Editing a nanobody against a bacterial DUF3303 family protein

The target, a bacterial DUF3303 family protein or possibly one domain of it: MTKYHMTWRTREGASAQQNHDDGKSLLAAFTKWQPPADQDWLQFLSSLDGQSGFAVIETDNPAGLLAEITKFVTWNEFEIVPVIDIGEGVALAAAGVEYRESL

The starting binder, a nanobody of 120 residues: QVQLQESGGGLVQAGGSLRLSCAASGSFNDKTKVDWDRQAPGKQRELVATINPFDLIQYADSVKGRFTISRDNAKNTVYLQMNSLKPEDTAVYYCNAQQRTASGELEDYWGQGTQVTVSS

The two are predicted to dock like this:
């Protein structure tokens, strides 16, 4: 399974009243939501700015991540990137150094 | 496959309390949403309380402040504490566990229901 880092930020409305109303509707929608069986939401955290957060999700089906995200795009902007553990990332970087030094 | 069994219903005088339990014979997993619904004779079934996998909770307006939903993961059980009961709360109460498949389709599992009768 592949890990994905997802960040989200709540869209700003035209007024404080609009932000309040959108916040109520977002909360209602999220309360009805549960992840599909093939996604493990390993971390799912709010930022202390009250307007953003992130998740680490493990799945074999990245199209399924898009299917869930599209349910919330009216309230939130999302960014998703595939990620690997830092130890593997460092080892791959070191291999790249060795290749360049062998030239 | 989840099988659900409600318990704790019965006859109670107005102003009294009951605690309903919904025990799962399969596992509630960390992706399961659980609802309590009720249906009075001649009325449509209505949502009473919900708890999602992230412990977000909603109540019907008619029960806010009187009813509390909670979950005990160790016992695979969801509770509905019902205080300050009114004759209008008389209904069959149903537990509903909801899970999504890998394709995203919703699967529900319903208990048999437990009767709550509130006398005046």
């Amino acid at each position: 399974m592949t890990k994905y880092h997802m960040t989200w930020r709540t869209r700003e409305g035209a007024s404080a009243q609009q932000n309040h109303d959108d916040g109520k509707s977002l909360l209602a929608a999220f309360t009805k939501w549960q992840p599909p069986a093939d996604q493990d939401w390993l971390q799912f955290l709010s930022s202390l700015d009250g307007q953003s957060g992130f998740a680490v999700i493990e799945t074999d089906n990245p199209a399924g991540l898009l299917a869930e995200i599209t349910k919330f795009v009216t309230w939130n902007e999302f960014e998703i990137v595939p990620v690997i553990d830092i130890g593997e990332g460092v080892a791959l970087a070191a291999a790249g150094v060795e290749y360049r030094e062998s030239l | 496959q989840v099988q659900l069994q409600e318990s704790g219903g019965g006859l109670v005088q107005a102003g009294g309390s009951l605690r309903l339990s919904c025990a799962a014979s399969g596992s509630f997993n960390d992706k399961t949403k659980v609802d309590w619904d009720r249906q009075a004779p001649g009325k449509q079934r209505e949502l009473v309380a919900t708890i999602n996998p992230f412990d977000l909770i909603q109540y019907a307006d008619s029960v806010k402040g009187r009813f509390t939903i909670s979950r005990d993961n160790a016992k695979n059980t969801v509770y509905l504490q019902m205080n300050s009961l009114k004759p209008e709360d008389t209904a069959v109460y149903y537990c509903n566990a909801q899970q999504r498949t890998a394709s995203g389709e919703l699967e529900d599992y319903w208990g048999q229901g437990t009767q709550v009768t509130v006398s005046s």

The site centers on a target loop running from Trp33 to Gln39. Around it lie Ala28, Phe30, Thr31, Lys32, Glu68 and Lys71 in helices, and Asp40, Trp41 and Phe44 in strands. Numbering is sequential along each chain, with no antibody scheme. Every structure and binding change here is a computer's prediction, and none is an observation. Each step edits the running best and is compared with it.

1. K33Y replaces a binder lysine in CDR1 that rests against the target's Lys32 and Gln34. If we can afford only variants that improve binding, does this one qualify? It doesn't; predicted binding falls sharply, and no reliable placement of the binder emerges. A rigid ring may be too bulky where a flexible chain fits. The starting design remains the running best.

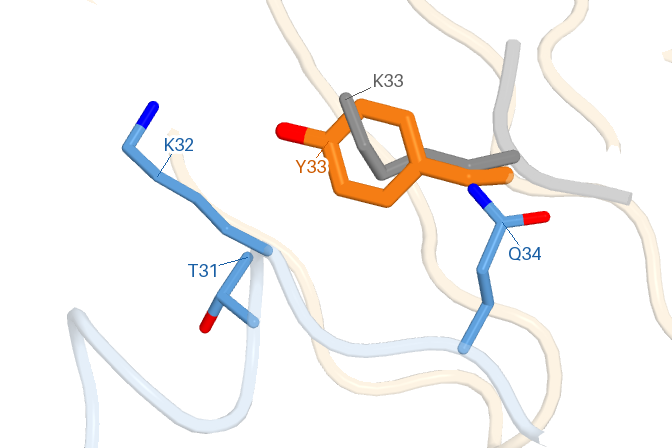
K33Y near the target's Thr31, Lys32 and Gln34, with the old side chain gray, the new one orange and target residues blue. The close-ups each come from a single predicted structure, whose polar contacts are dashed; the text goes by what most predictions agree on, which may be fewer bonds.

2. A102M lengthens a CDR3 alanine that touches the target's Asp38. How is predicted binding affected? Negatively, so the edit is dropped. Methionine reaches both Ala37 and Asp38, but the binder's Arg100 loses its backbone hydrogen bond with the target's Ala37. The larger side chain may nudge CDR3 out of position.

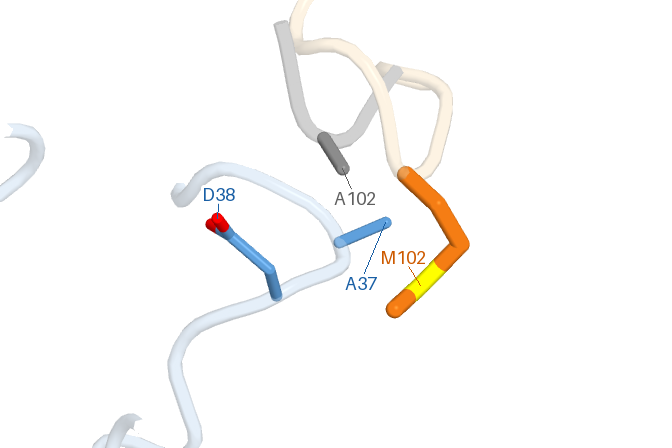
A102M beside the target's Ala37 and Asp38.

3. A102W and L106Y bring two rings into CDR3, replacing the alanine at the target's Asp38 and a leucine that only grazes its Gln34. Does predicted binding go up, down or stay flat? Down, a long way, with the binder's position left uncertain. Crowding at 102 would fit the methionine result, but either edit could be responsible. Neither is kept.

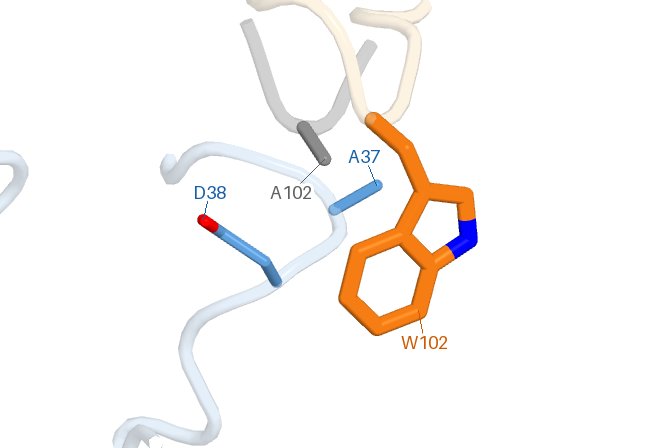
A102W with the target's Ala37 and Asp38.

4. D55G and Q58L both fall in CDR2, where Asp55 has no lasting contact with the target and Gln58 lies against its Thr31. Does the pair earn a place on our budget? It doesn't; predicted binding is about flat, and the running best stands. Gly55 makes no lasting contact either, and Leu58 just brushes the target's Thr31 and Lys32. Both edits may be neutral, or their effects may cancel.

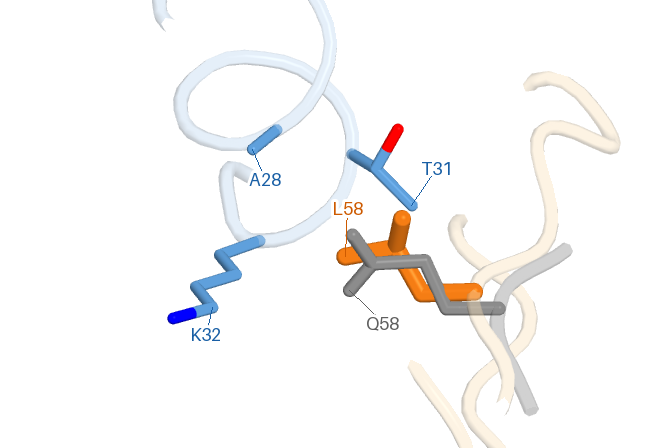
Q58L near the target's Ala28, Thr31 and Lys32.

5. F54W enlarges a CDR2 ring nestled among the target's Phe30, Trp33, Pro35 and Phe44, while T101L replaces a CDR3 threonine that skims its Pro36 and Ala37. What happens to predicted binding? It suffers badly, and no dependable complex is found. Tryptophan may overfill this nonpolar pocket, though the leucine could also contribute. Both edits are discarded.

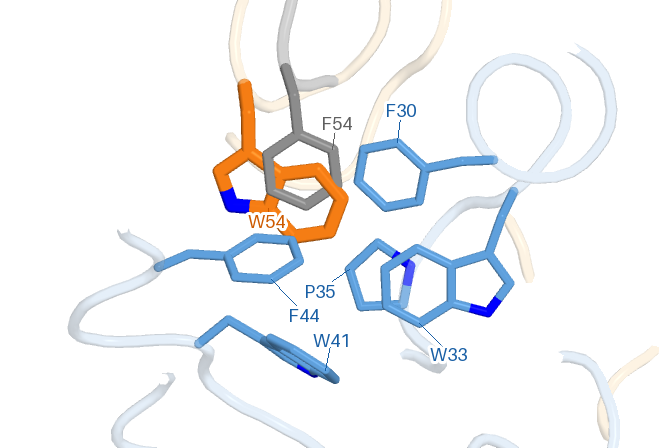
F54W among the target's Phe30, Trp33, Pro35, Trp41 and Phe44.

6. K33S shortens the binder lysine beside the target's Lys32 and Gln34, and Q58L again replaces the glutamine on its Thr31. Up, down or flat? Up, by prediction, and the pair makes a new running best. Ser33 hydrogen-bonds to the target's Gln34, and Leu58 lies against its Ala28 and Thr31. The binder's Lys31 gains a hydrogen bond to the Ala37 backbone, while its Gln98 loses a backbone bond to Gln34. Removing a positive charge near the target's Lys32 may help, as may the added nonpolar contact, but neither edit is tested alone.

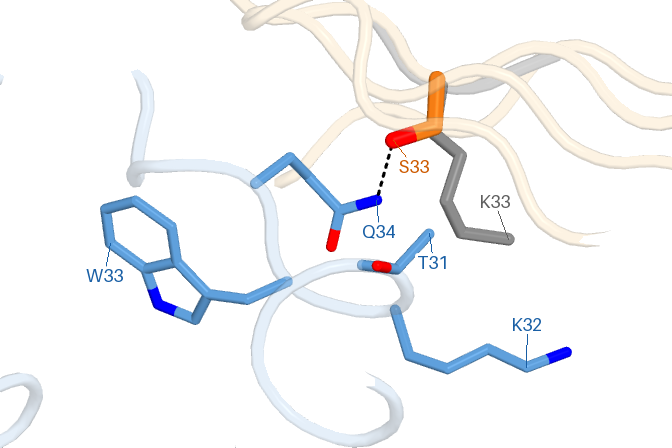
K33S with the target's Thr31, Lys32, Trp33 and Gln34.

7. K31G removes a CDR1 side chain that lies along the target's Pro35 and Ala37, hydrogen-bonds to the backbone of Ala37 and Gln39, and forms a salt bridge with Asp40. Is it worth paying for? It isn't; predicted binding plunges, and the binder has no convincing placement. Lysine probably anchors this region, with its carbon chain against the loop and its charged tip among oxygen atoms. Lys31 stays.

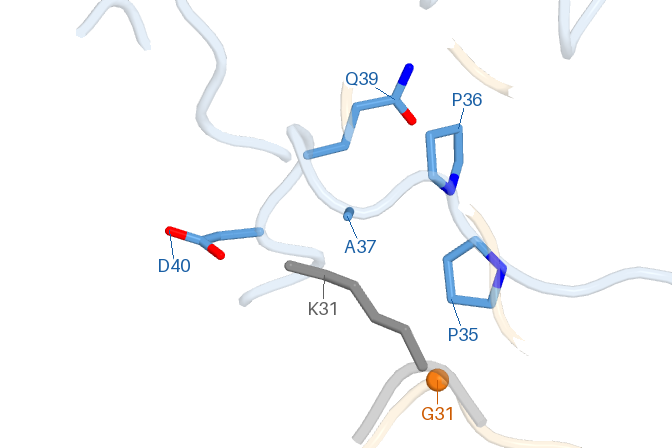
K31G with the target's Pro35, Pro36, Ala37, Gln39 and Asp40.

8. R100Y replaces a CDR3 arginine that leans on the target's Gln34 and Pro36, hydrogen-bonds to the Gln34 backbone, and pairs backbone to backbone with Ala37. It also forms a salt bridge with the target's Glu68, close to the positive Lys71. How does predicted binding respond? Very negatively, with no trustworthy arrangement of the two chains. A stiff ring probably cannot reach the polar partners that a flexible side chain can. The edit is set aside.

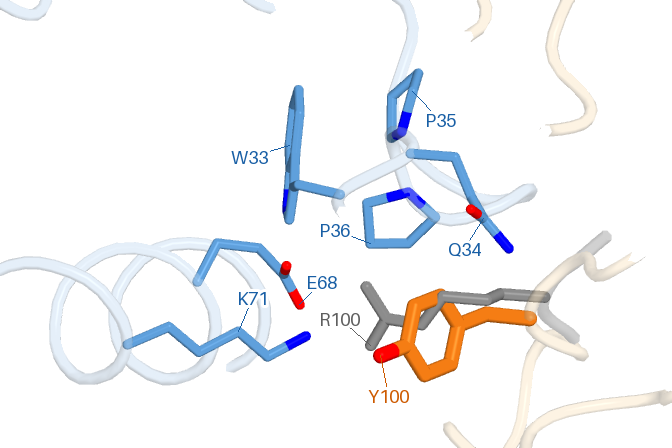
R100Y near the target's Gln34, Pro36, Glu68 and Lys71.

9. N52S shortens a CDR2 asparagine that hydrogen-bonds to the target's Phe30 backbone and touches its Thr31. Which way does predicted binding move, if at all? Steeply down, and where the binder sits becomes unclear. Serine is polar too, but it may be too short to make the same bond. Asn52 is retained.

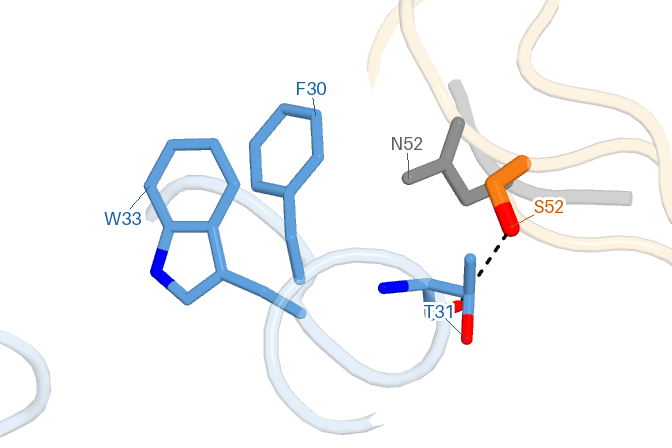
N52S beside the target's Phe30, Thr31 and Trp33.

10. R100Q takes the charge off the binder arginine that runs along the target's Gln34 and Pro36, bridging to Glu68 near Lys71. Does it qualify for the budget? It qualifies; predicted binding goes up, and this becomes the running best. Gln100 keeps the Pro36 contact and the bonds to the Gln34 and Ala37 backbone, and it hydrogen-bonds to both Glu68 and Lys71. An amide can donate to the acid and accept from the lysine, and that, with the repulsion gone, seems to outweigh the lost salt bridge.

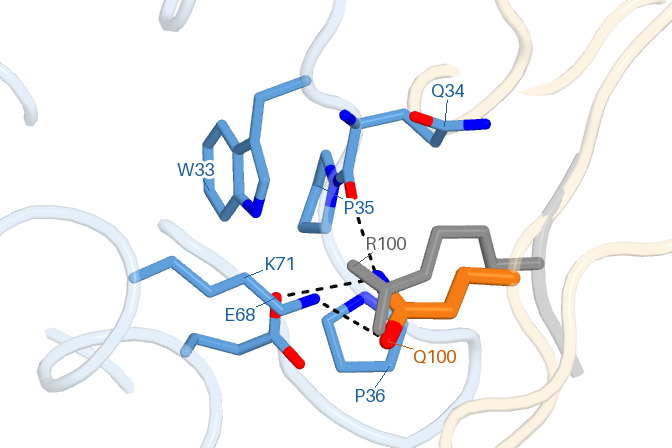
R100Q near the target's Gln34, Pro36, Glu68 and Lys71.

11. S33I replaces the binder serine, which in the current model only brushes the target's Trp33 and Gln34. With it, F54L removes the ring held among the target's Phe30, Trp33, Pro35 and Phe44. What is the effect on predicted binding? Strongly negative, leaving no credible complex. Isoleucine may crowd the loop, leucine may underfill the pocket, or both. Neither edit carries forward.

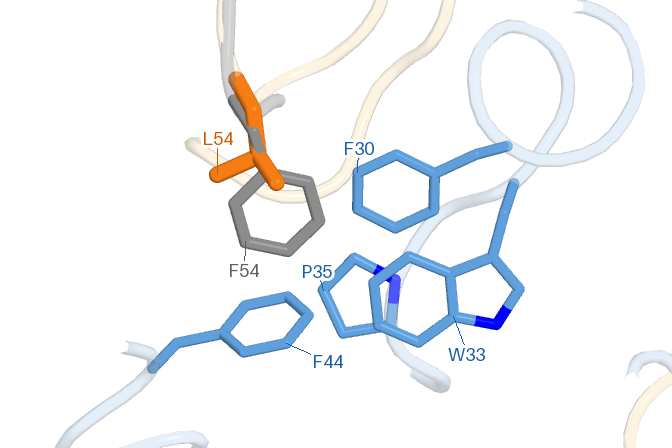
F54L among the target's Phe30, Trp33, Pro35 and Phe44.

12. F54I, on its own, puts a branched side chain in place of the binder ring that meets the target's Phe30, Trp33, Pro35 and Phe44. Is the prediction up, down or flat? Far down, so Phe54 stays. Isoleucine still touches Phe30 and Phe44 but loses Trp33 and Pro35. Being nonpolar is evidently not enough, and the pocket seems to need the reach and flat face of the ring.

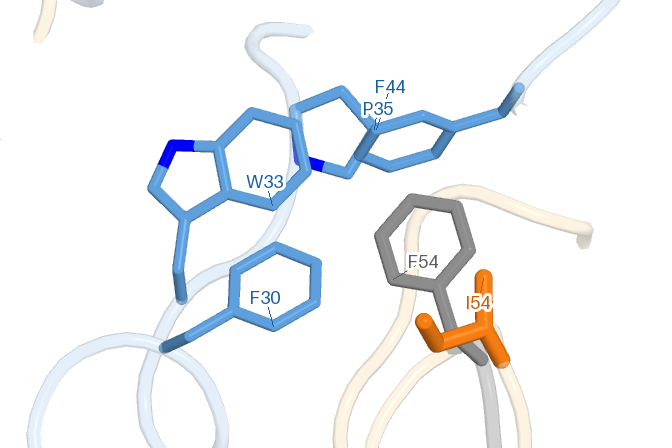
F54I among the target's Phe30, Trp33, Pro35 and Phe44.

13. L56A trims a CDR2 leucine that rests on the target's Phe30 and Thr31. Would we spend our budget on it? We would; predicted binding improves, giving a new running best. Alanine still touches both residues. The binder's Phe54 now reaches the target's Trp41 and its Leu58 regains contact with Ala28, although Asn52 loses a hydrogen bond it had picked up to the Thr31 backbone. Less bulk probably lets CDR2 settle more snugly.

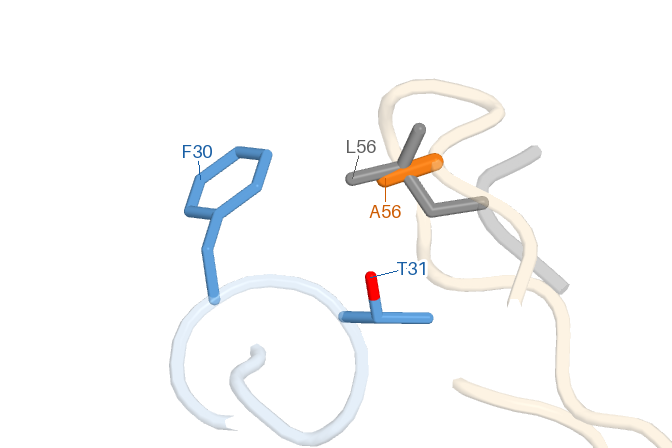
L56A against the target's Phe30 and Thr31.

14. T101W puts a large ring in place of the CDR3 threonine that skims the target's Pro36 and Ala37. How does predicted binding fare? It weakens, and the edit is not kept. Trp101 makes a backbone hydrogen bond with the target's Ala37, and the binder's Ser103 gains bonds to Glu68 and the Gly64 backbone, but its Ala102 leaves Asp38. CDR3 appears to rearrange, though these contacts alone don't explain the loss.

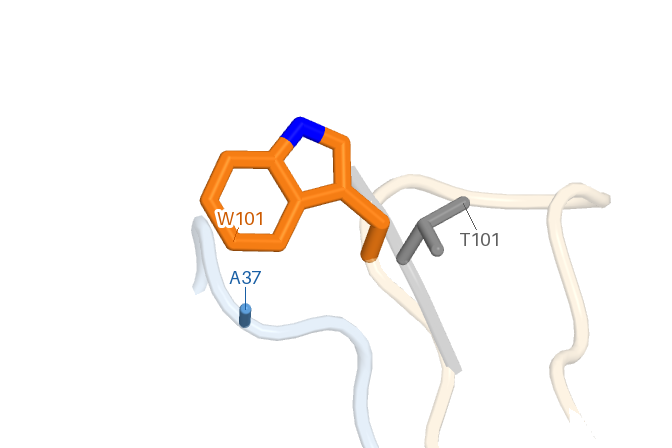
T101W beside the target's Ala37.

15. I57D puts a negative charge in place of a CDR2 isoleucine that makes only glancing contact with the target's Thr31. Up, down or flat? About flat, the prediction says, so the running best is unchanged. Aspartate grazes Thr31 just as lightly, which suggests this side chain points mostly away from the interface.

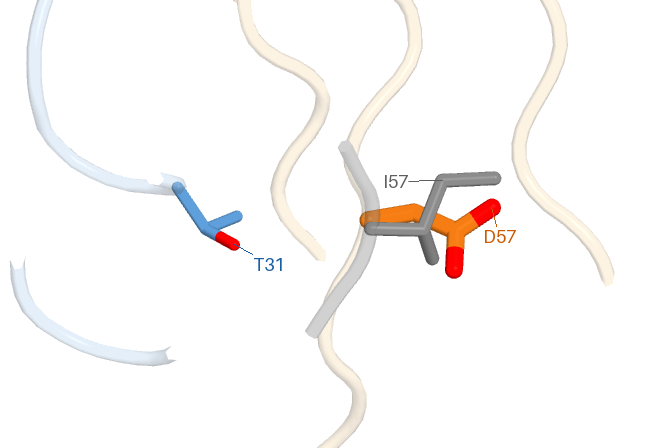
I57D near the target's Thr31.

16. N29S changes a CDR1 asparagine with no stable target contact, and Q98N shortens a CDR3 glutamine that now hardly meets the target's Gln34. Do they merit the expense? They don't; predicted binding is roughly level, and both are left behind. Ser29 stays unengaged, while Asn98 hydrogen-bonds to Gln34 through backbone and side chain. However, the binder's Ser33 loses its bond to Gln34, and its Lys31 loses those to the Ala37 and Gln39 backbone. Gains and losses plausibly cancel.

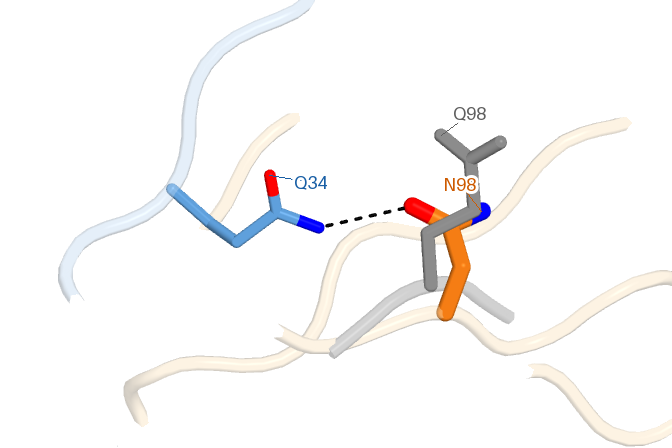
Q98N beside the target's Gln34.

17. I57V slightly shortens the binder isoleucine at the fringe of the target's Thr31. How is predicted binding affected? It isn't, really, and Ile57 remains. Valine makes the same faint contact, and the binder's Leu58 slips off the target's Ala28 at no clear cost. As with aspartate, little seems to depend on this side chain.

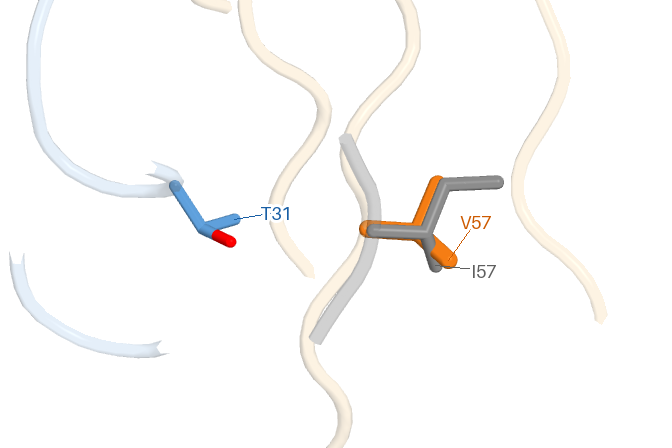
I57V near the target's Thr31.

18. F54Y adds a hydroxyl to the binder ring among the target's Phe30, Trp33, Pro35, Trp41 and Phe44. Q100L replaces the binder glutamine that hydrogen-bonds to the target's Glu68, Lys71 and Gln34 backbone. Does predicted binding rise, fall or hold? It falls a long way, and the pair is dropped. Tyr54 keeps the pocket contacts except Trp41, while Leu100 keeps Pro36 and the backbone bond with Ala37 but loses every side-chain hydrogen bond. Those lost bonds are a likely cause, though a hydroxyl in a nonpolar pocket may cost something too.

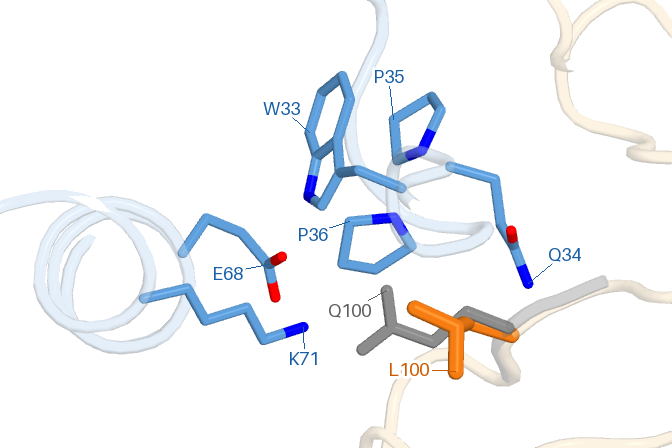
Q100L near the target's Gln34, Pro36, Glu68 and Lys71.

The best design overall comes from step 13 and carries K33S, L56A, Q58L and R100Q. It is predicted to bind far better than the start, with a confidently modelled interface.

Its sequence is: QVQLQESGGGLVQAGGSLRLSCAASGSFNDKTSVDWDRQAPGKQRELVATINPFDAILYADSVKGRFTISRDNAKNTVYLQMNSLKPEDTAVYYCNAQQQTASGELEDYWGQGTQVTVSS

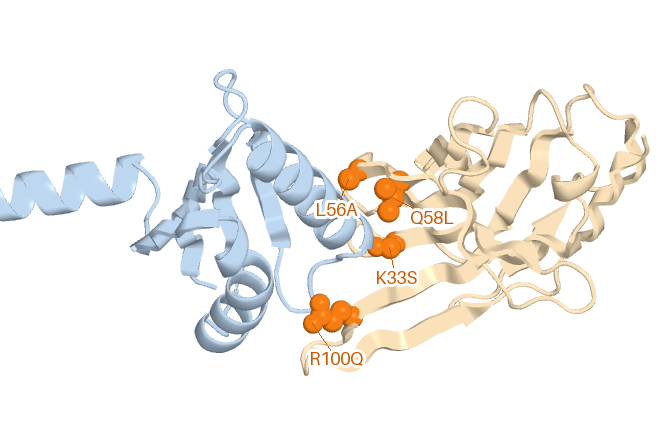
The whole final complex, with the target pale blue, the binder pale orange and the side chains that differ from the start as orange spheres.

So what does this target want from a binder? The predictions favor phenylalanine at binder position 54, filling the pocket of the target's Phe30, Trp33, Pro35, Trp41 and Phe44. They favor lysine at 31, reaching the target's loop backbone and Asp40, and asparagine at 52, bonding to its Phe30 backbone. At 100 they favor glutamine, neutral and polar, which can serve both the target's Glu68 and its Lys71.

Around these anchors, the predictions lean toward small binder side chains: alanine at 56 and 102, and serine at 33, whose support comes jointly with leucine at 58. Position 57 tolerates both substitutes tried. They argue against shortening the binder's Lys31 or Asn52, exchanging its Phe54 for a branched side chain, placing tyrosine at 33 or 100, and adding bulk at 101 or 102.